# Designing a minibinder for a Cytophagales fibronectin type III domain-containing protein

The surface we are covering is a largely hydrophobic strand, with neighbouring helices and loops, on a fibronectin type III domain-containing protein from Cytophagales. Our 82-residue minibinder lays its first strand alongside that strand and rests a helix nearby.

The target sequence: MFKKTGLLTLLAGTLSLAQAQEHKPYTPTAFPDRLIMGYQGAVATSQSVNWRTDSTVTKSIGAIVEADASPDMVAKAQMVEAQTERVVLDGKTVHYHSVHFKNLKPATQYAYRVGDGTHWSEWFHFTTAQDKPAPFSFLYFGDAQNDIRSLWSRAIRGAYAKLPNVQLLLHAGDLINSSNSDWQWGEWFEAGGWINGMIPTLRCRVIMNISKWRMGTVGYRTTGGPLLCYPRTVPRD

The starting binder: EKEPVAIYIELGDDVIIINIYGYGSDYYVDQLIEILSYIIEYIKKNKMSIKVSALDPDRYKDVIERLEKFLKENNVPYEVEV

This is the structural model for those sequences.
Amino acid sequence: MFKKTGLLTLLAGTLSLAQAQEHKPYTPTAFPDRLIMGYQGAVATSQSVNWRTDSTVTKSIGAIVEADASPDMVAKAQMVEAQTERVVLDGKTVHYHSVHFKNLKPATQYAYRVGDGTHWSEWFHFTTAQDKPAPFSFLYFGDAQNDIRSLWSRAIRGAYAKLPNVQLLLHAGDLINSSNSDWQWGEWFEAGGWINGMIPTLRCRVIMNISKWRMGTVGYRTTGGPLLCYPRTVPRD
Amino acid sequence: EKEPVAIYIELGDDVIIINIYGYGSDYYVDQLIEILSYIIEYIKKNKMSIKVSALDPDRYKDVIERLEKFLKENNVPYEVEV
């Protein structure tokens, strides 16, 4: 019979505490976080945005306006109602919101922010696509799941530094090791940071017809994964 | 150190540019080739060509060779720029 049971218990306790402090909690608040642009409609005339809050936010909106330098830009912003989805992760309820800006002018720069009227994101800019054939550029990413805060953050930010005018981020898969890991999603969104609010992102198997392109529905997994577009007709397995 | 896959793709009027900045596992290159296969008929119909380059051509030699094989098999004109 080993008389060192107390030492093993102490070592196990200290190891558990150390592991609990290895990850940022990414605790949600009433302020928008995990903001990401995607698509639900025509790329020349619409833009979708998804974000997270805590459960105190039950009504949410997007504010959008053509970008300019005038001091009255904010007063001209149009308010668009967002849809709120309740998600339960590890016994905790969070809210994910989705807004779809429609009837936008093609080839036009917009400024937007999202919130609940009192808790707002910062302003982001994007430019709608042309409504006719034009050169189109994107970044294709994969295998972000390994050492996300270190390797993925360098990869996405390094790519943006070289190519700040890319029009789309396309993710092939393996964004995190487990789709149920909230802290890994927190790292993934932190690594992309404000880039996710300025350049649309797709995560899906997209059948691309350059002359006729149809975006998949931006989906929200019940397991707390980010809302990303995917084709409606593509099998999910 | 294994890097994430990072590939720039530009769909121009008659040229598609593919620049390789990062290499991951072969699985994600296979997925890129699958994506290209879905647009291959558009590429042929519009008589497009493909320009491939890489930040480090020696490091990404396998990716480049796999893309070249695919393009040859589909009779798509291409060039590799180092």
């Amino acid at each position: 019979m080993f008389k060192k049971t107390g030492l093993l218990t102490l070592l196990a306790g200290t190891l558990s505490l150390a592991q609990a402090q290895e990850h940022k909690p990414y605790t949600p608040t009433a302020f928008p976080d995990r903001l990401i642009m995607g698509y639900q409609g025509a790329v020349a005339t619409s833009q979708s945005v998804n974000w997270r809050t805590d459960s105190t936010v039950t009504k949410s909106i997007g504010a959008i306006v053509e970008a300019d330098a005038s001091p009255d830009m904010v007063a001209k912003a149009q308010m668009v109602e967002a849809q709120t989805e309740r998600v339960v992760l590890d016994g905790k309820t969070v809210h994910y919101h989705s807004v779809h800006f429609k009837n936008l002018k093609p080839a036009t720069q917009y400024a937007y922010r999202v919130g609940d009227g009192t808790h707002w994101s910062e302003w982001f800019h994007f430019t709608t696509a042309q409504d006719k054939p034009a050169p189109f550029s994107f970044l294709y990413f994969g295998d972000a799941q390994n050492d996300i805060r270190s390797l993925w953050s360098r990869a996405i930010r390094g790519a943006y530094a070289k190519l700040p005018n890319v029009q789309l981020l396309l993710h092939a898969g393996d964004l995190i090791n487990s789709s149920n890991s909230d802290w890994q999603w927190g790292e993934w969104f932190e690594a992309g940071g404000w880039i996710n609010g300025m350049i649309p992102t797709l995560r899906c198997r997209v059948i691309m017809n350059i002359s006729k392109w149809r975006m998949g529905t931006v989906g929200y997994r019940t397991t707390g994964g980010p809302l990303l577009c995917y084709p409606r007709t593509v099998p999910r397995d | 150190e294994k890097e994430p896959v990072a590939i720039y793709i530009e769909l121009g009027d008659d040229v598609i540019i593919i620049n390789i900045y990062g290499y991951g596992s072969d699985y994600y290159v296979d997925q890129l080739i699958e994506i290209l296969s879905y647009i291959i008929e558009y590429i042929k119909k519009n008589k497009m060509s493909i320009k491939v380059s890489a930040l480090d051509p020696d490091r990404y030699k396998d990716v480049i060779e796999r893309l070249e094989k695919f393009l040859k098999e589909n009779n798509v004109p291409y060039e590799v720029e180092v």

Every structure and every change in binding here comes from computation, and none from measurement. In each round, a script edits the best design so far, which we call the parent. Edits are always in the binder, and residues numbered above 100 are always the target's.

## The binder's first strand and its surroundings

We begin with Y8W. The binder's Tyr8 lies on its first strand, against the target's Ser137, Leu163 and Val166. It seems that this edit is unfavorable to predicted binding. The model finds no reliable placement for the variant, perhaps because tryptophan is too bulky here.

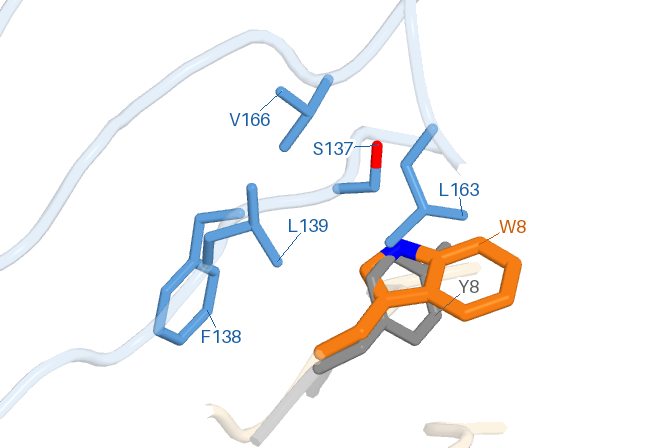
Y8W near Ser137, Leu163 and Val166, with the old side chain gray, the new one orange and target residues blue. The close-ups each come from a single predicted structure, whose polar contacts are dashed; the discussion ignores those that don't recur across predictions.

Next come P4L and Y42I. Pro4, in the loop before the strand, touches Leu151, Trp152 and Ala155, while helical Tyr42 makes no consistent contact. With these edits, the binder likely ranks below the parent. Its position becomes uncertain, and we cannot separate the two effects.

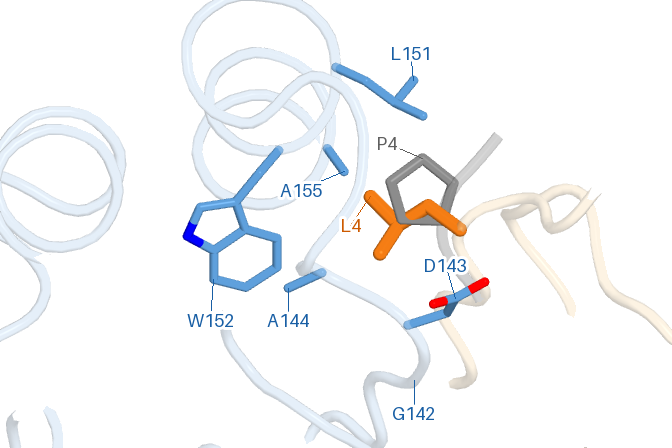
P4L near the target's Leu151, Trp152 and Ala155.

Now take I7W with Y28N. Ile7 pairs backbones with Tyr140 and leans against it. Tyr28, on the binder's helix, makes a backbone hydrogen bond to Tyr140 and touches Gly142, Asp143 and Ala172. Edited this way, the binder is predicted to bind less strongly. No dependable complex emerges, and either the added bulk or the lost ring could be responsible.

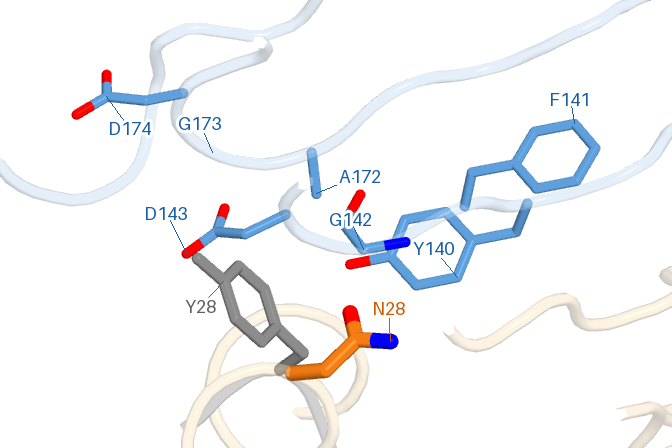
Y28N near the target's Tyr140, Gly142, Asp143 and Ala172.

The next round combines P4E, at the proline beside Trp152, with I9L. Ile9 pairs backbones with Phe138 and packs against it. Predicted binding after these edits is far weaker. Again there is no trustworthy placement. A charge may suit proline's hydrophobic patch poorly, but I9L could also contribute.

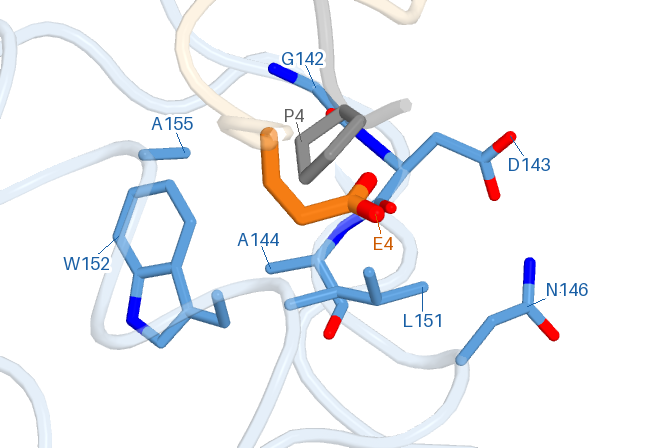
P4E, laid onto the parent's pose, near Leu151, Trp152 and Ala155.

## Along the paired strands

Further along is L11I. Leu11 pairs backbones with Phe136 and touches both Phe136 and Phe138. One would expect this variant to bind more tightly than the parent, so we carry it forward. The binder shifts, and Ile11 keeps Phe136 but leaves Phe138. Isoleucine branches close to the backbone and favors strands, which may steady the pairing.

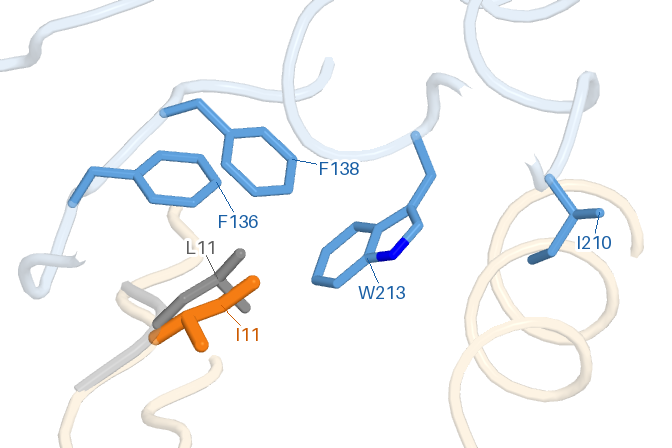
L11I near the target's Phe136 and Phe138.

Then I9Y replaces the isoleucine on Phe138. In the model, this edit appears unfavorable to binding. Tyr9 keeps its pairing and also reaches Tyr140, as do the binder's Gln31 and Ile35. However, Val5 loses its contact with Tyr140, and Tyr28 its hydrogen bond to it. The extra ring may disturb the packing there.

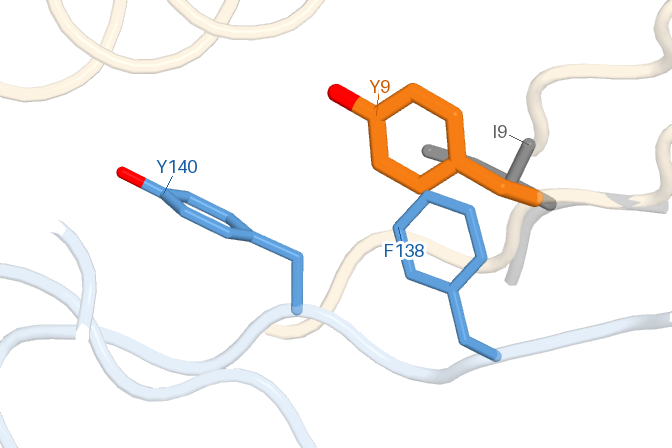
I9Y near the target's Phe138 and Tyr140.

## The helix, the strand and the amino terminus

Consider E10D with Y28E. Glu10 touches Ser137, and in this parent Tyr28 also reaches Gly173 and hydrogen-bonds to Asp174. With both edits, the binder likely ranks below the parent. Asp10 still touches Ser137, but Glu28 loses Gly142, Gly173 and Asp174 and sits near the negative Asp143. Pro4 also leaves Trp152. Charge repulsion is plausible, though neither edit is isolated.

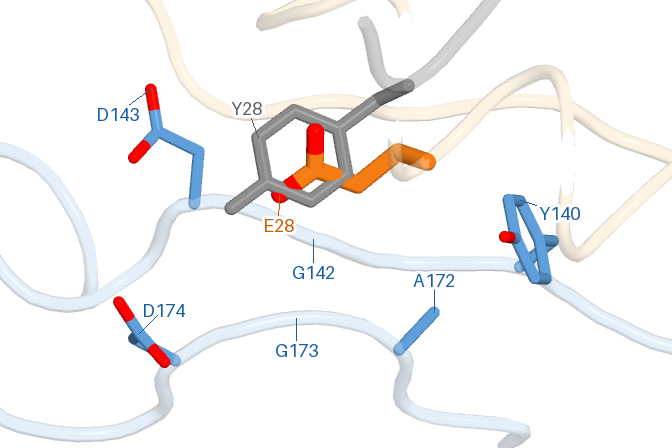
Y28E near the target's Tyr140, Asp143 and Asp174.

We turn to E1K and I35V. Terminal Glu1 grazes Leu151, and helical Ile35 brushes Tyr140 and Cys204. So edited, the binder should bind about as strongly, and we keep the parent. Lys1 has no lasting contact, and Val35 only skims Cys204, Ile207 and Ile210. Such light contacts probably contribute little.

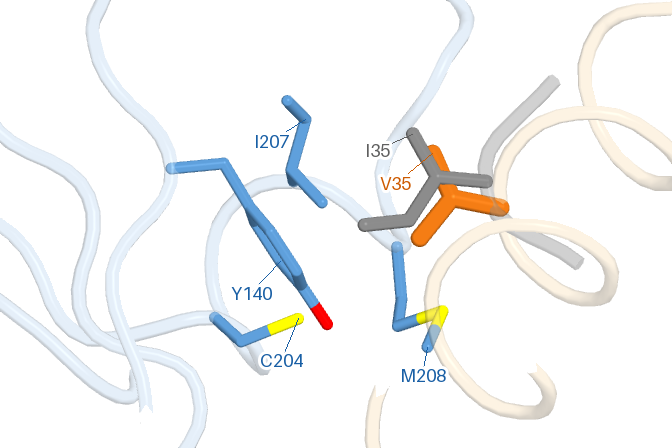
I35V near the target's Tyr140, Cys204 and Ile207.

Back on the strand, I7K changes the residue paired with Tyr140. Computed binding after this edit is far weaker. The binder has no convincing position, presumably because lysine brings a charge into hydrophobic packing.

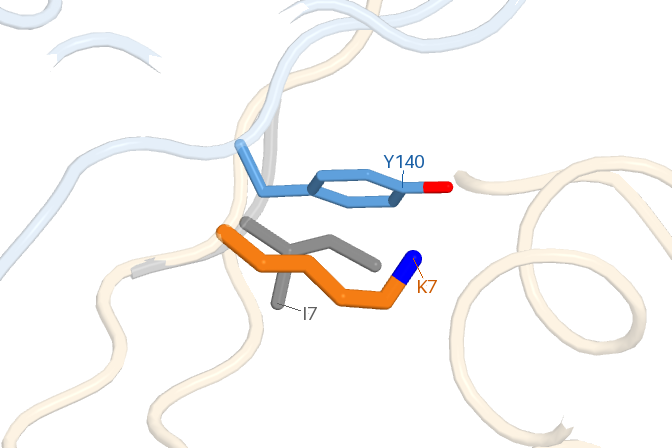
I7K near the target's Tyr140.

Now E1D shortens the glutamate that grazes Leu151. One would expect this variant to bind about as tightly as the parent, which stays. Asp1, like Lys1, finds no regular partner, suggesting that the terminus matters little.

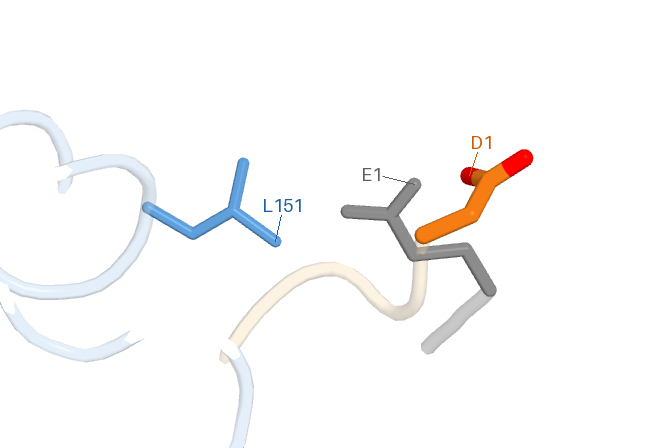
E1D near the target's Leu151.

Y28N returns alone, replacing the ring that spans Gly142, Asp143 and the loop from Ala172 to Asp174. The edit seems unfavorable to predicted binding. Asn28 touches Gly142 and hydrogen-bonds to Asp143, but loses that loop and the bond to Tyr140. Val5 also loses its pairing with Gly142. Like glutamate, asparagine is probably too small to replace the ring.

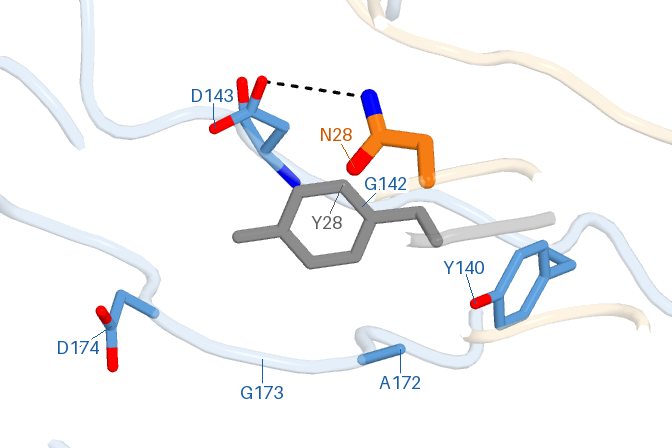
Y28N near the target's Gly142, Asp143, Ala172 and Asp174.

Next, E1D at the terminus joins Y8F, at the tyrosine on Ser137, Leu163 and Val166. With this pair, the binder likely ranks below the parent. Phe8 keeps those neighbours and adds Leu139, while the binder shifts. Since E1D alone changes little, the lost hydroxyl is the likelier cause, though the contacts do not show why.

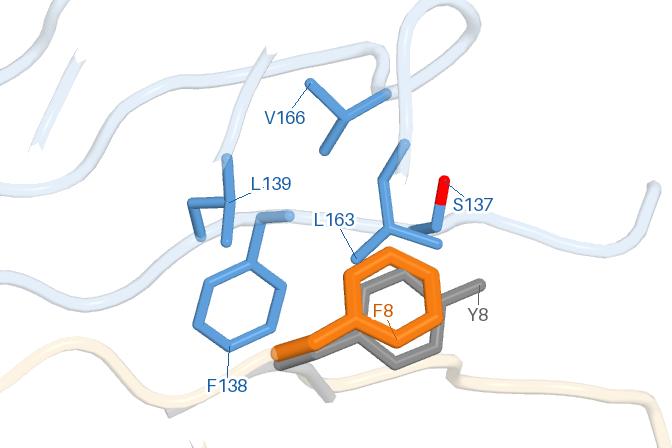
Y8F near the target's Ser137, Leu139, Leu163 and Val166.

## Around Phe141 and along the helix

Now we have V5L and I39L. Val5 pairs backbones with Gly142 and touches it and Tyr140, while helical Ile39 has no persistent contact. With these edits, the binder is predicted to bind more strongly, and it becomes the parent. Leu5 adds Phe141, and the binder's Ser25 gains a hydrogen bond to Asp143, although Ile7 stops packing on Tyr140 and Tyr28 on Gly142. Leu39 stays clear of the target. Longer reach at position 5 or leucine's preference for helices at 39 could explain the gain.

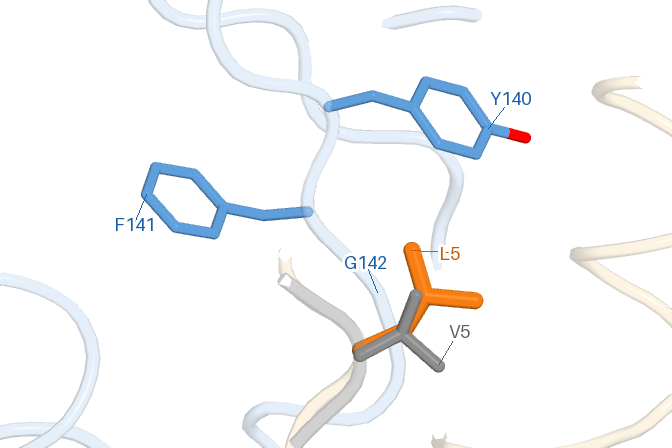
V5L near the target's Tyr140, Phe141 and Gly142.

Y27T and E34A change two helix residues, neither in regular contact with the target. Modelled binding after these edits is weaker. Thr27 still has no partner, and Ala34 just brushes Ile210, so the contacts leave this result unexplained.

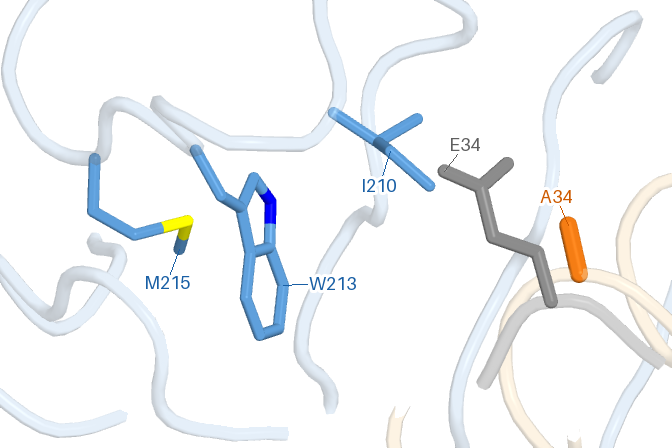
E34A near the target's Ile210, Trp213 and Met215.

Then L5Y replaces the leucine lying across Tyr140, Phe141 and Gly142. One would expect this variant to bind more weakly than the parent. Tyr5 keeps those neighbours but loses the backbone bond to Gly142, and Ser25 loses its bond to Asp143. Despite new contacts from Ile7, Gln31 and Ile35, the ring may prise this end of the pairing apart.

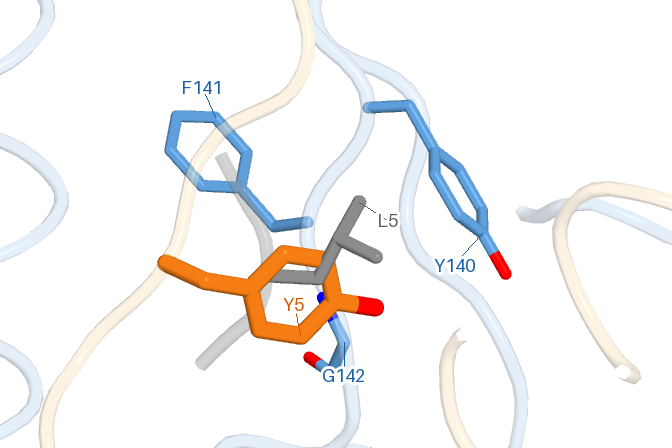
L5Y near the target's Tyr140, Phe141 and Gly142.

Next door, A6V enlarges the strand alanine resting on Phe141. This edit appears favorable to predicted binding, and we keep it. Val6 still touches Phe141, and may fill the space better while favoring the strand's shape.

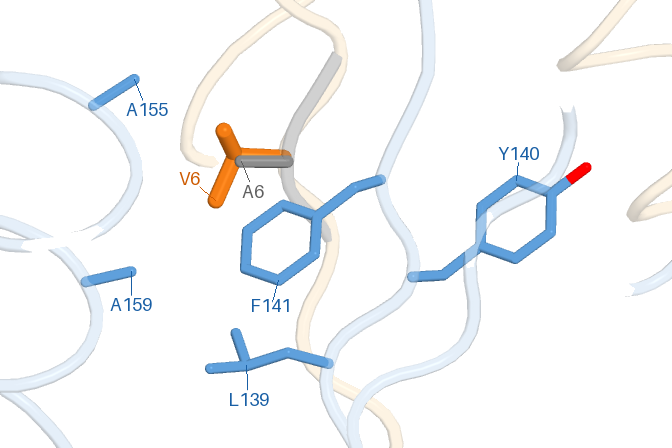
A6V near the target's Phe141, Ala155 and Ala159.

## The whole interface

The best design carries V5L, A6V, L11I and I39L. Its predicted binding is far better than the starting binder's, and its interface is modelled with confidence.

The final binder: EKEPLVIYIEIGDDVIIINIYGYGSDYYVDQLIEILSYLIEYIKKNKMSIKVSALDPDRYKDVIERLEKFLKENNVPYEVEV

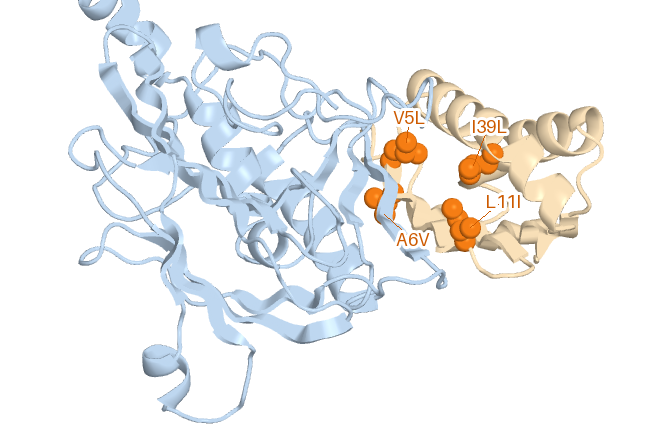
The final complex, with the target pale blue, the binder pale orange and the changed side chains as orange spheres.

So what does this target want? The predictions favor a binder strand whose positions 5, 7, 9 and 11 pair with Gly142, Tyr140, Phe138 and Phe136. They favor medium-sized aliphatic side chains along it: leucine at 5, valine at 6, and isoleucine at 7, 9 and 11. Tyrosine is preferred at 8, against Leu163 and Val166, and at 28, where it packs across the loops and hydrogen-bonds to Asp174. Pro4 is worth keeping against Trp152, though it is never edited alone, while position 1 appears tolerant.

The predictions argue against tyrosine at 5 or 9, tryptophan at 8, lysine at 7, and small polar or acidic residues at 28. An added contact seems to be of little value when it costs the hydrogen bonds that hold the binder in place.